# Designing a minibinder against a bacterial DUF3303 protein

A lone arginine supplied the only positive charge in the binding site of this target, a bacterial DUF3303 domain-containing protein. The rest of the mostly helical site offered two tyrosines, several nonpolar and uncharged polar residues, and two acidic side chains. All structures and binding outcomes below came from computation, and none was measured.

Target sequence: MESYMIATPHTAEECKSLVQQVYAMGYLHHFMWGCKADVHCGWAIIEAENEDQARLAVPSLVRNKARVTKLTRFDISDVEPFHRT

Starting minibinder, 85 residues: SLTPKEKAAAQKLLKKRMKKVDAAIEKALKKVSGSPKKMRLIQVRRARFKDRVRGLMREGRLTVDFVEVLAKNALDDFPDVIAMN

The predicted pose of the binder on its target:
């Protein structure tokens, strides 16, 4: 299982319908929204086996526009090579 | 809350949409019969569709609009699963 950030850009007109679809699909509690700040996008972190499966959590209306990014952590050992040149 | 008329309309539409979803599942399973991974994923998406329908019915929130949303997303899942690598 891996962590994925989902970003669902949409139009202001799509906002209500998209929120309703995410609720109907059972994912509303995973999403946070920029719509009240006039940034019409929903964001969620989803656990999935791969990117293709993570993308299936997105309502089909916006699935092809969604950005799905695998999330990883860095630790201190990863940082030291970036500073040694 | 939903009136008896609204509940009856949603259940009538659900019966019609479930037939369409079941037919699409049968067609998709034949198309991916060489891929146990894709077959399992189609069945997972079918199970999720049914679980969300039952959950919304239990909460008294299964509307005609939510039946359409759930059915559309279930039907759109199958081409996306077929197209996965």
């Amino acid at each position: 299982m891996e962590s994925y950030m989902i970003a669902t850009p949409h139009t202001a007109e799509e906002c209500k319908s998209l929120v309703q679809q995410v609720y109907a699909m059972g994912y509303l509690h995973h999403f946070m929204w920029g719509c009240k700040a006039d940034v019409h996008c929903g964001w969620a972190i989803i656990e999935a086996e791969n990117e293709d499966q993570a993308r299936l959590a997105v309502p089909s209306l916006v699935r092809n526009k969604a950005r799905v990014t695998k999330l990883t952590r860095f630790d201190i050992s990863d940082v030291e090579p970036f500073h040694r040149t | 809350s939903l009136t008896p008329k609204e509940k009856a309309a949603a259940q009538k539409l659900l019966k019609k949409r479930m037939k369409k979803v079941d037919a699409a599942i049968e067609k998709a399973l034949k198309k991916v019969s060489g891929s146990p991974k894709k077959m399992r994923l189609i069945q997972v998406r079918r199970a999720r569709f049914k679980d969300r329908v039952r959950g919304l019915m239990r909460e008294g929130r299964l509307t005609v609009d939510f039946v359409e949303v759930l059915a559309k997303n279930a039907l759109d899942d199958f081409p996306d699963v077929i197209a996965m690598n």

The binder met the target mainly through its second and third helices. Each design was built on the best one so far, called the working design, and compared with it.

## Design 1: V69H

Substituting V69H in the third helix made predicted affinity fall sharply. The binder's Val69 had packed against target Gln21, and histidine did the same. A larger, more polar ring had replaced a small hydrophobic group, but the contacts did not explain the loss. The starting sequence remained the working design.

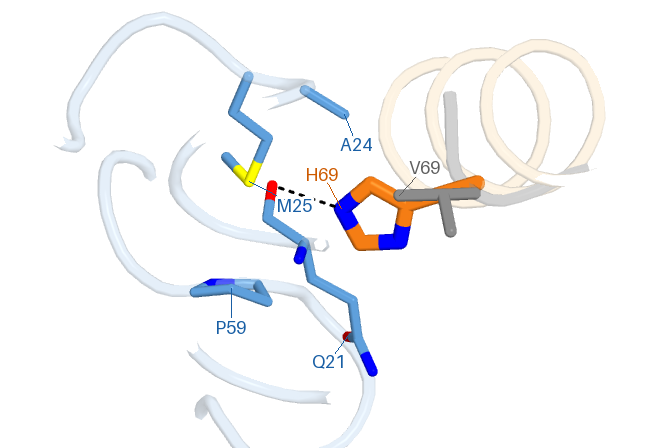
V69H beside target Gln21, Ala24, Met25 and Pro59, with the old side chain in gray, the new one in orange and target residues in blue. Each close-up shows one of several predicted models, with close polar atoms joined by dashes; the text goes by what most predictions agree on, which may be fewer bonds.

## Design 2: D77E

D77E was computed to be strongly unfavorable. Asp77, on the binder's third helix, had formed a salt bridge with target Arg63, whereas the glutamate variant could not be placed reliably on the target. Since the charge was preserved, the extra methylene may have been the problem. The substitution was dropped.

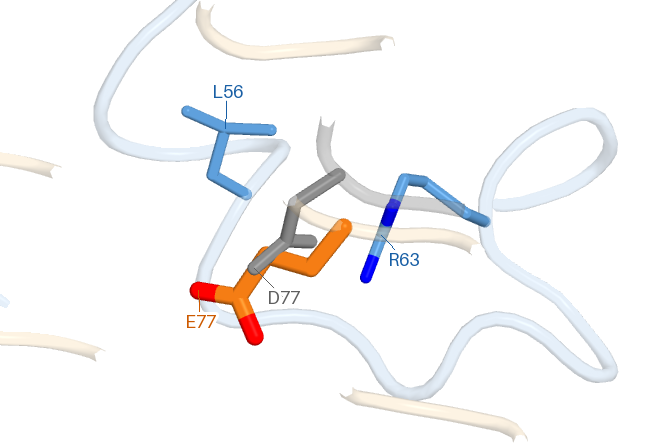
D77E with target Leu56 and Arg63.

## Design 3: V69H and D77S

With V69H and D77S together, predicted binding was greatly reduced. Binder His69 reached target Gln20 as well as Gln21, and Ser77 replaced the salt bridge to target Arg63 with a hydrogen bond. Elsewhere, binder Lys37 paired with target Asp52, and binder Val81 settled against target Leu56. V69H had been costly alone, so the loss could not be pinned on serine. Neither was kept.

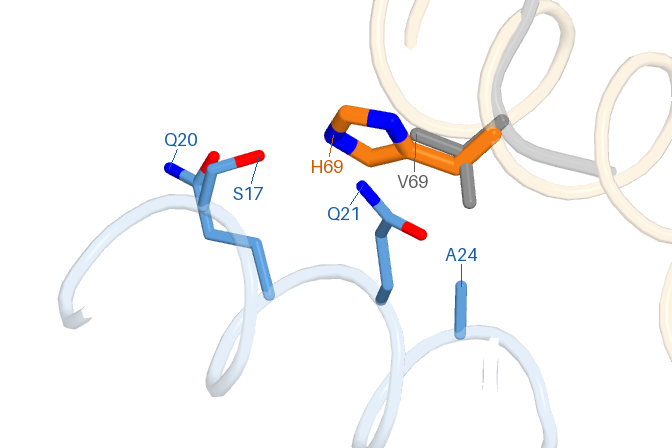
V69H near target Ser17, Gln20, Gln21 and Ala24.

## Design 4: R45F and R48F

Predicted affinity fell steeply with R45F and R48F in the second helix. The binder's Arg45 had lain against target Leu56 and hydrogen-bonded to its backbone, while Arg48 had bonded to target Tyr27 and the Met25 backbone. Phenylalanine can make none of these bonds, and no dependable binding arrangement emerged. The pair was discarded with their separate effects unknown.

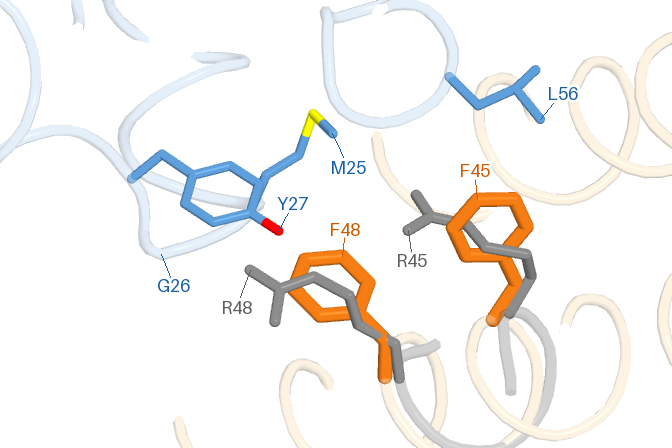
R45F and R48F with target Met25, Gly26, Tyr27 and Leu56.

## Design 5: R45M

R45M left predicted binding essentially unchanged. Methionine preserved the packing on target Leu56, gave up the backbone hydrogen bond, and removed a positive charge close to target Arg63. Binder Lys37 and Arg40 gained salt bridges to target Asp52 and Glu49, respectively, while binder Leu41, Arg48 and Phe66 lost some contact. These changes may have canceled out, and the working design stayed as it was.

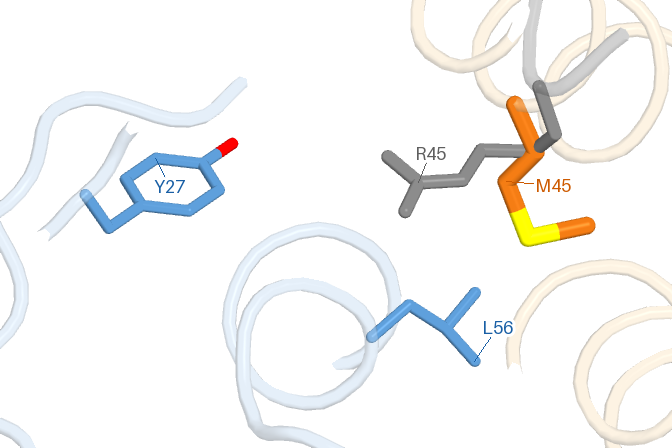
R45M next to target Tyr27 and Leu56.

## Design 6: L41F and D77Q

Combining L41F with D77Q reduced predicted binding by a wide margin. Phe41, in the binder's second helix, touched target Gln53 and Leu56 just as leucine had. Binder Gln77 bonded to the target's Leu56 backbone instead of engaging Arg63, and binder Arg45 lost its hold on that leucine. As with glutamate, a longer side chain at 77 may have fitted poorly, though Phe41 could also have been responsible. Both were dropped.

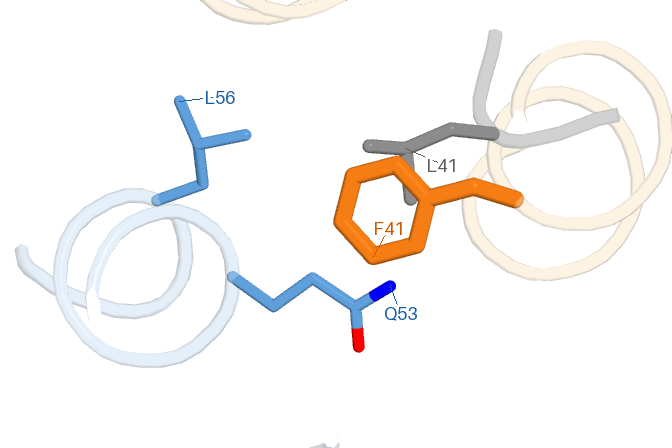
L41F beside target Gln53 and Leu56.

## Design 7: N85H

Predicted affinity held about level with N85H. The binder's last residue only grazed target Asp52, whether asparagine or histidine, so it probably had little to contribute. The substitution was not adopted.

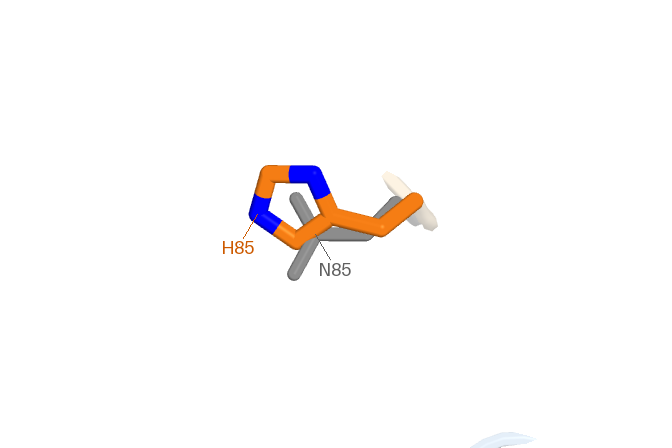
N85H, with no target residue near enough to show.

## Design 8: Q43R, F66D and V69H

The combination of Q43R, F66D and V69H was computed to be highly unfavorable. Binder Gln43, in the second helix, had made no lasting target contact. Phe66, in the third, had covered target Gln20, Tyr23 and Ala24, with Val69 nearby on Gln21. The substitutions made this hydrophobic patch polar, and the modelled complex became uncertain. No single change could be blamed, and none was retained.

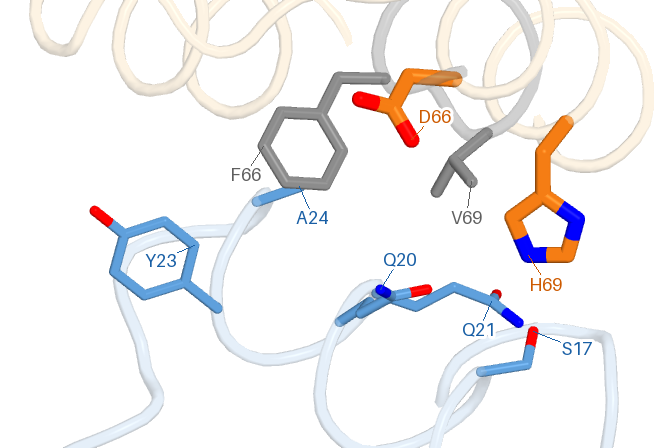
F66D and V69H with target Ser17, Gln20, Gln21, Tyr23 and Ala24.

## Design 9: L41Y, R52V and N73F

L41Y, R52V and N73F brought a large fall in predicted affinity. Binder Leu41 had rested on target Gln53 and Leu56, Arg52 had hydrogen-bonded to the target backbone at Tyr23 and Ala24, and Asn73 had bonded to target Ser60. Valine and phenylalanine side chains cannot supply those bonds, which may be why the variant found no well-defined position. All three were set aside.

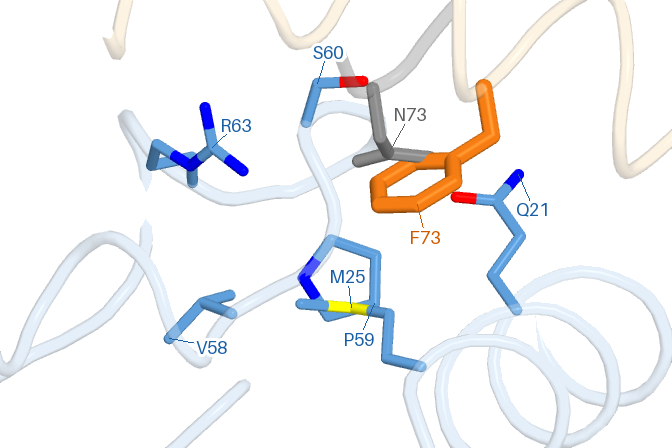
N73F among target Gln21, Met25, Pro59, Ser60 and Arg63.

## Design 10: R61F and M84H

Predicted binding was much reduced by R61F and M84H, both in binder loops. Arg61 had hydrogen-bonded to target Tyr23, and Met84 had lain against target Asp52 and Leu56. One substitution removed a donor and the other a flexible hydrophobic chain. Without a trustworthy model of the complex, either could have mattered, and neither went forward.

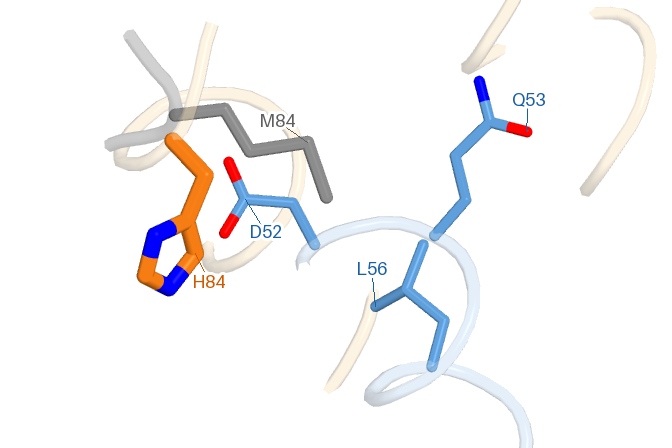
M84H near target Asp52, Gln53 and Leu56, with the variant overlaid on the earlier design's pose.

## Design 11: R45K, R61I and L70E

Making R45K, R61I and L70E together sent predicted affinity far down. Lysine preserved the positive charge near target Arg63, isoleucine could not repeat the bond to target Tyr23, and glutamate put a charge where binder Leu70 had touched target Ala24. Burying that charge was one plausible cost, but the binder's placement was too uncertain to tell. The working design was unchanged.

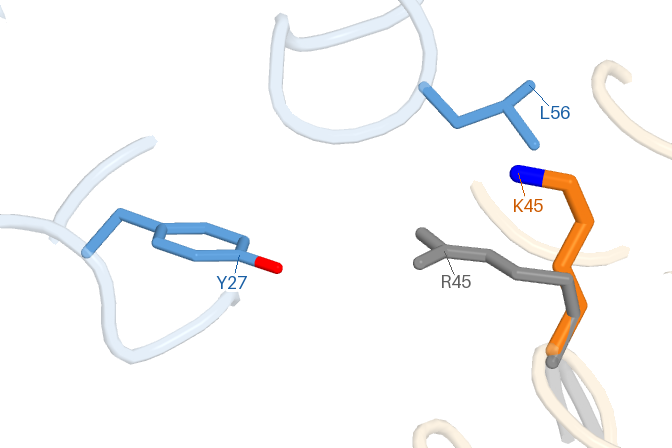
R45K with target Tyr27 and Leu56, shown with the variant superimposed on the earlier design's pose.

## Design 12: R52K and F66I

R52K with F66I was computed to be very unfavorable and was not kept. Binder Arg52 had lain across target Met25 and Gly26 while bonding to the Tyr23 and Ala24 backbone, and lysine lacks its broad guanidinium group. Isoleucine also offered less surface than binder Phe66 toward target Tyr23. No convincing complex was obtained, so these explanations remained tentative.

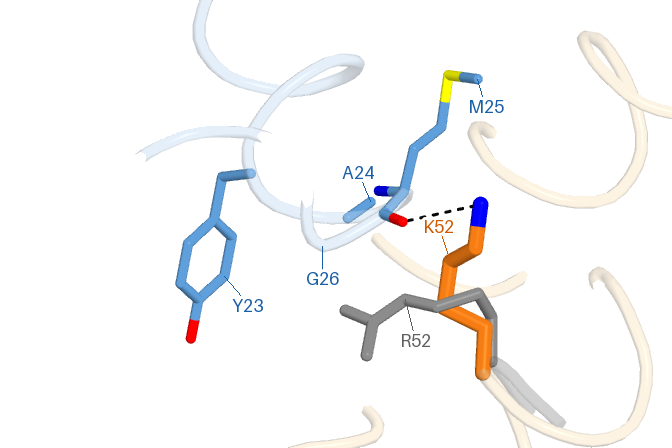
R52K beside target Tyr23, Ala24, Met25 and Gly26.

## Design 13: N73W

Predicted affinity dropped heavily with N73W alone. Asn73, in the binder's third helix, had packed on target Met25 and bonded to both the side chain and backbone of Ser60. The tryptophan variant had no reliable bound arrangement, suggesting that this spot suited a compact amide better than a bulky ring. Asparagine stayed.

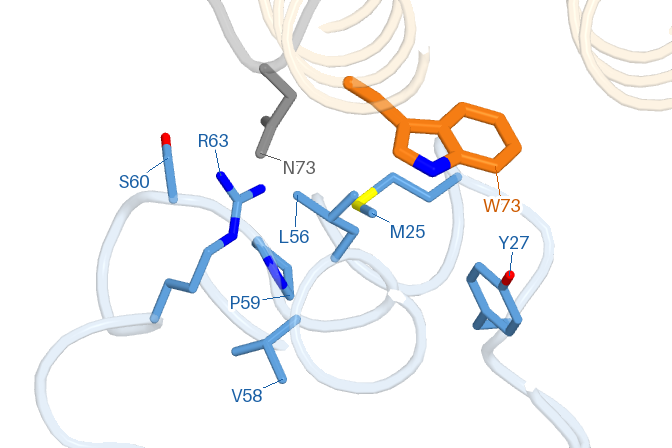
N73W among target Met25, Tyr27, Pro59, Ser60 and Arg63.

## Design 14: R45M and D77S

Pairing R45M with D77S improved predicted binding. Binder Met45 packed on target Leu56, and Ser77 hydrogen-bonded to target Arg63 in place of the salt bridge. The binder's Lys37 and Arg40 again paired with target Asp52 and Glu49, although binder Arg48 and Leu56 lost some contacts.

Because R45M alone had been neutral, serine appeared to make the difference in this background. Perhaps an acid at 77 was less useful once it no longer had to offset the positive charge of binder Arg45. This became the working design.

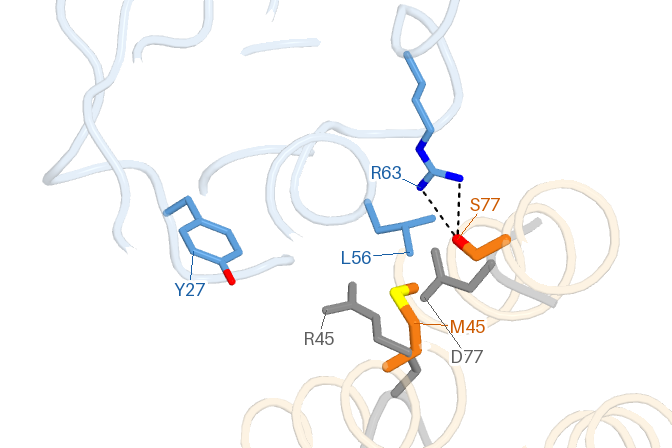
R45M and D77S with target Tyr27, Leu56 and Arg63.

## Design 15: M18Q, F66D and V69H

Predicted affinity rose when M18Q, F66D and V69H were added. Position 18, in the binder's first helix, had no persistent target contact before or after. Binder Asp66 retained the packing on target Tyr23 but lost Ala24, and His69 traded target Ala24 for Gln20 while staying on Gln21. New hydrogen bonds joined binder Glu59 to target Tyr23 and binder Asn73 to target Gln21, while binder Leu70 left target Met25.

F66D and V69H had both been in the heavily penalized design 8. Here they came with Gln18, Met45 and Ser77, and without Arg43, so their effect seemed to depend on context. No one substitution could be credited, and all three entered the working design.

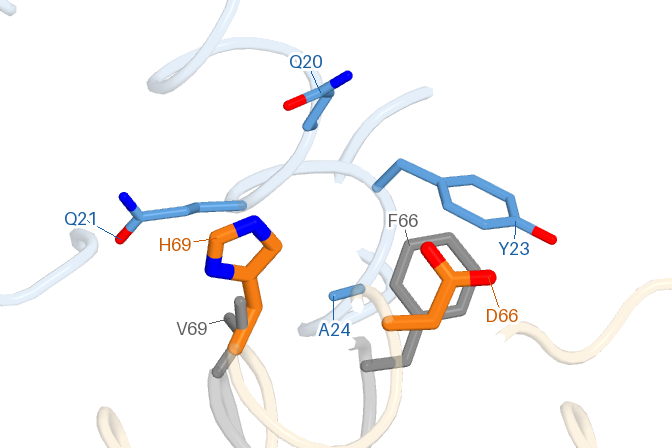
F66D and V69H against target Gln20, Gln21, Tyr23 and Ala24.

## Design 16: P79K

P79K was computed to be favorable and was retained. Neither residue made steady contact with the target, and binder Met84 lost its packing on target Leu56, so the contacts did not account for the gain. Proline lacks a backbone NH and tends to disrupt helices, so lysine may have steadied the third helix near Asp80, the binder's salt-bridge partner for target Arg63.

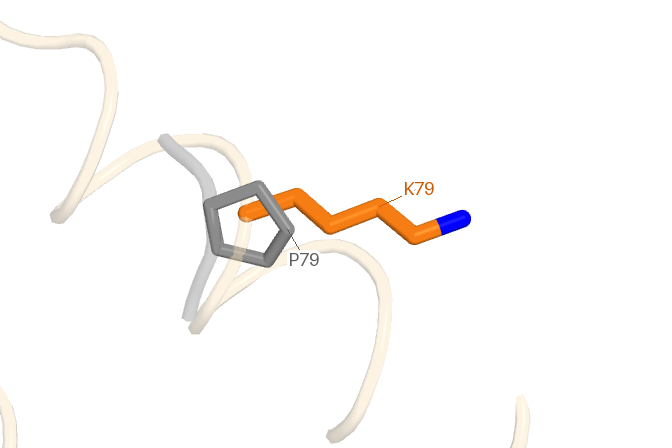
P79K, with no target residue within drawing range.

## The resulting binder

Design 16 was the best overall, carrying M18Q, R45M, F66D, V69H, D77S and P79K. Its interface was modelled with confidence, and its predicted binding was greatly improved over the start.

Final sequence: SLTPKEKAAAQKLLKKRQKKVDAAIEKALKKVSGSPKKMRLIQVMRARFKDRVRGLMREGRLTVDDVEHLAKNALDSFKDVIAMN

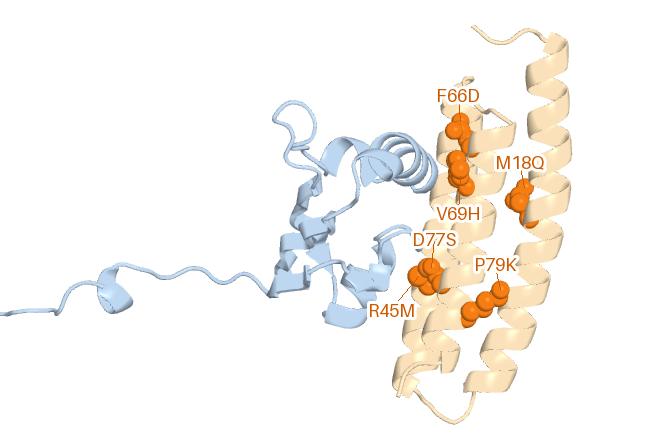
The final complex, with the target in pale blue, the binder in pale orange and the side chains that differ from the start as orange spheres.

## What this target wants from a binder

The predictions favored hydrophobic side chains around target Leu56, supplied by binder Leu41, Met45 and Val81. Beside them, binder Lys37 and Arg40 complemented target Asp52 and Glu49, and short polar Ser77 joined acidic Asp80 in engaging target Arg63. These assignments rested partly on modelled contacts, since several positions were never varied.

Hydrogen-bonding side chains carried much of the remaining interface: binder Arg48 to target Tyr27, Arg52 to the target's Tyr23 and Ala24 backbone, Glu59 to target Tyr23, and Asn73 and Asp76 to target Ser60. Asp66 and His69 were favored only in combination with Gln18, Met45 and Ser77, while lysine was preferred to proline at 79.

The predictions argued against bulky aromatics at binder position 73 and longer side chains at 77. Replacing Arg48 or Arg52 also looked risky, although neither was changed alone. Above all, they favored judging substitutions in context, because V69H was computed to be very costly alone yet belonged to the best design.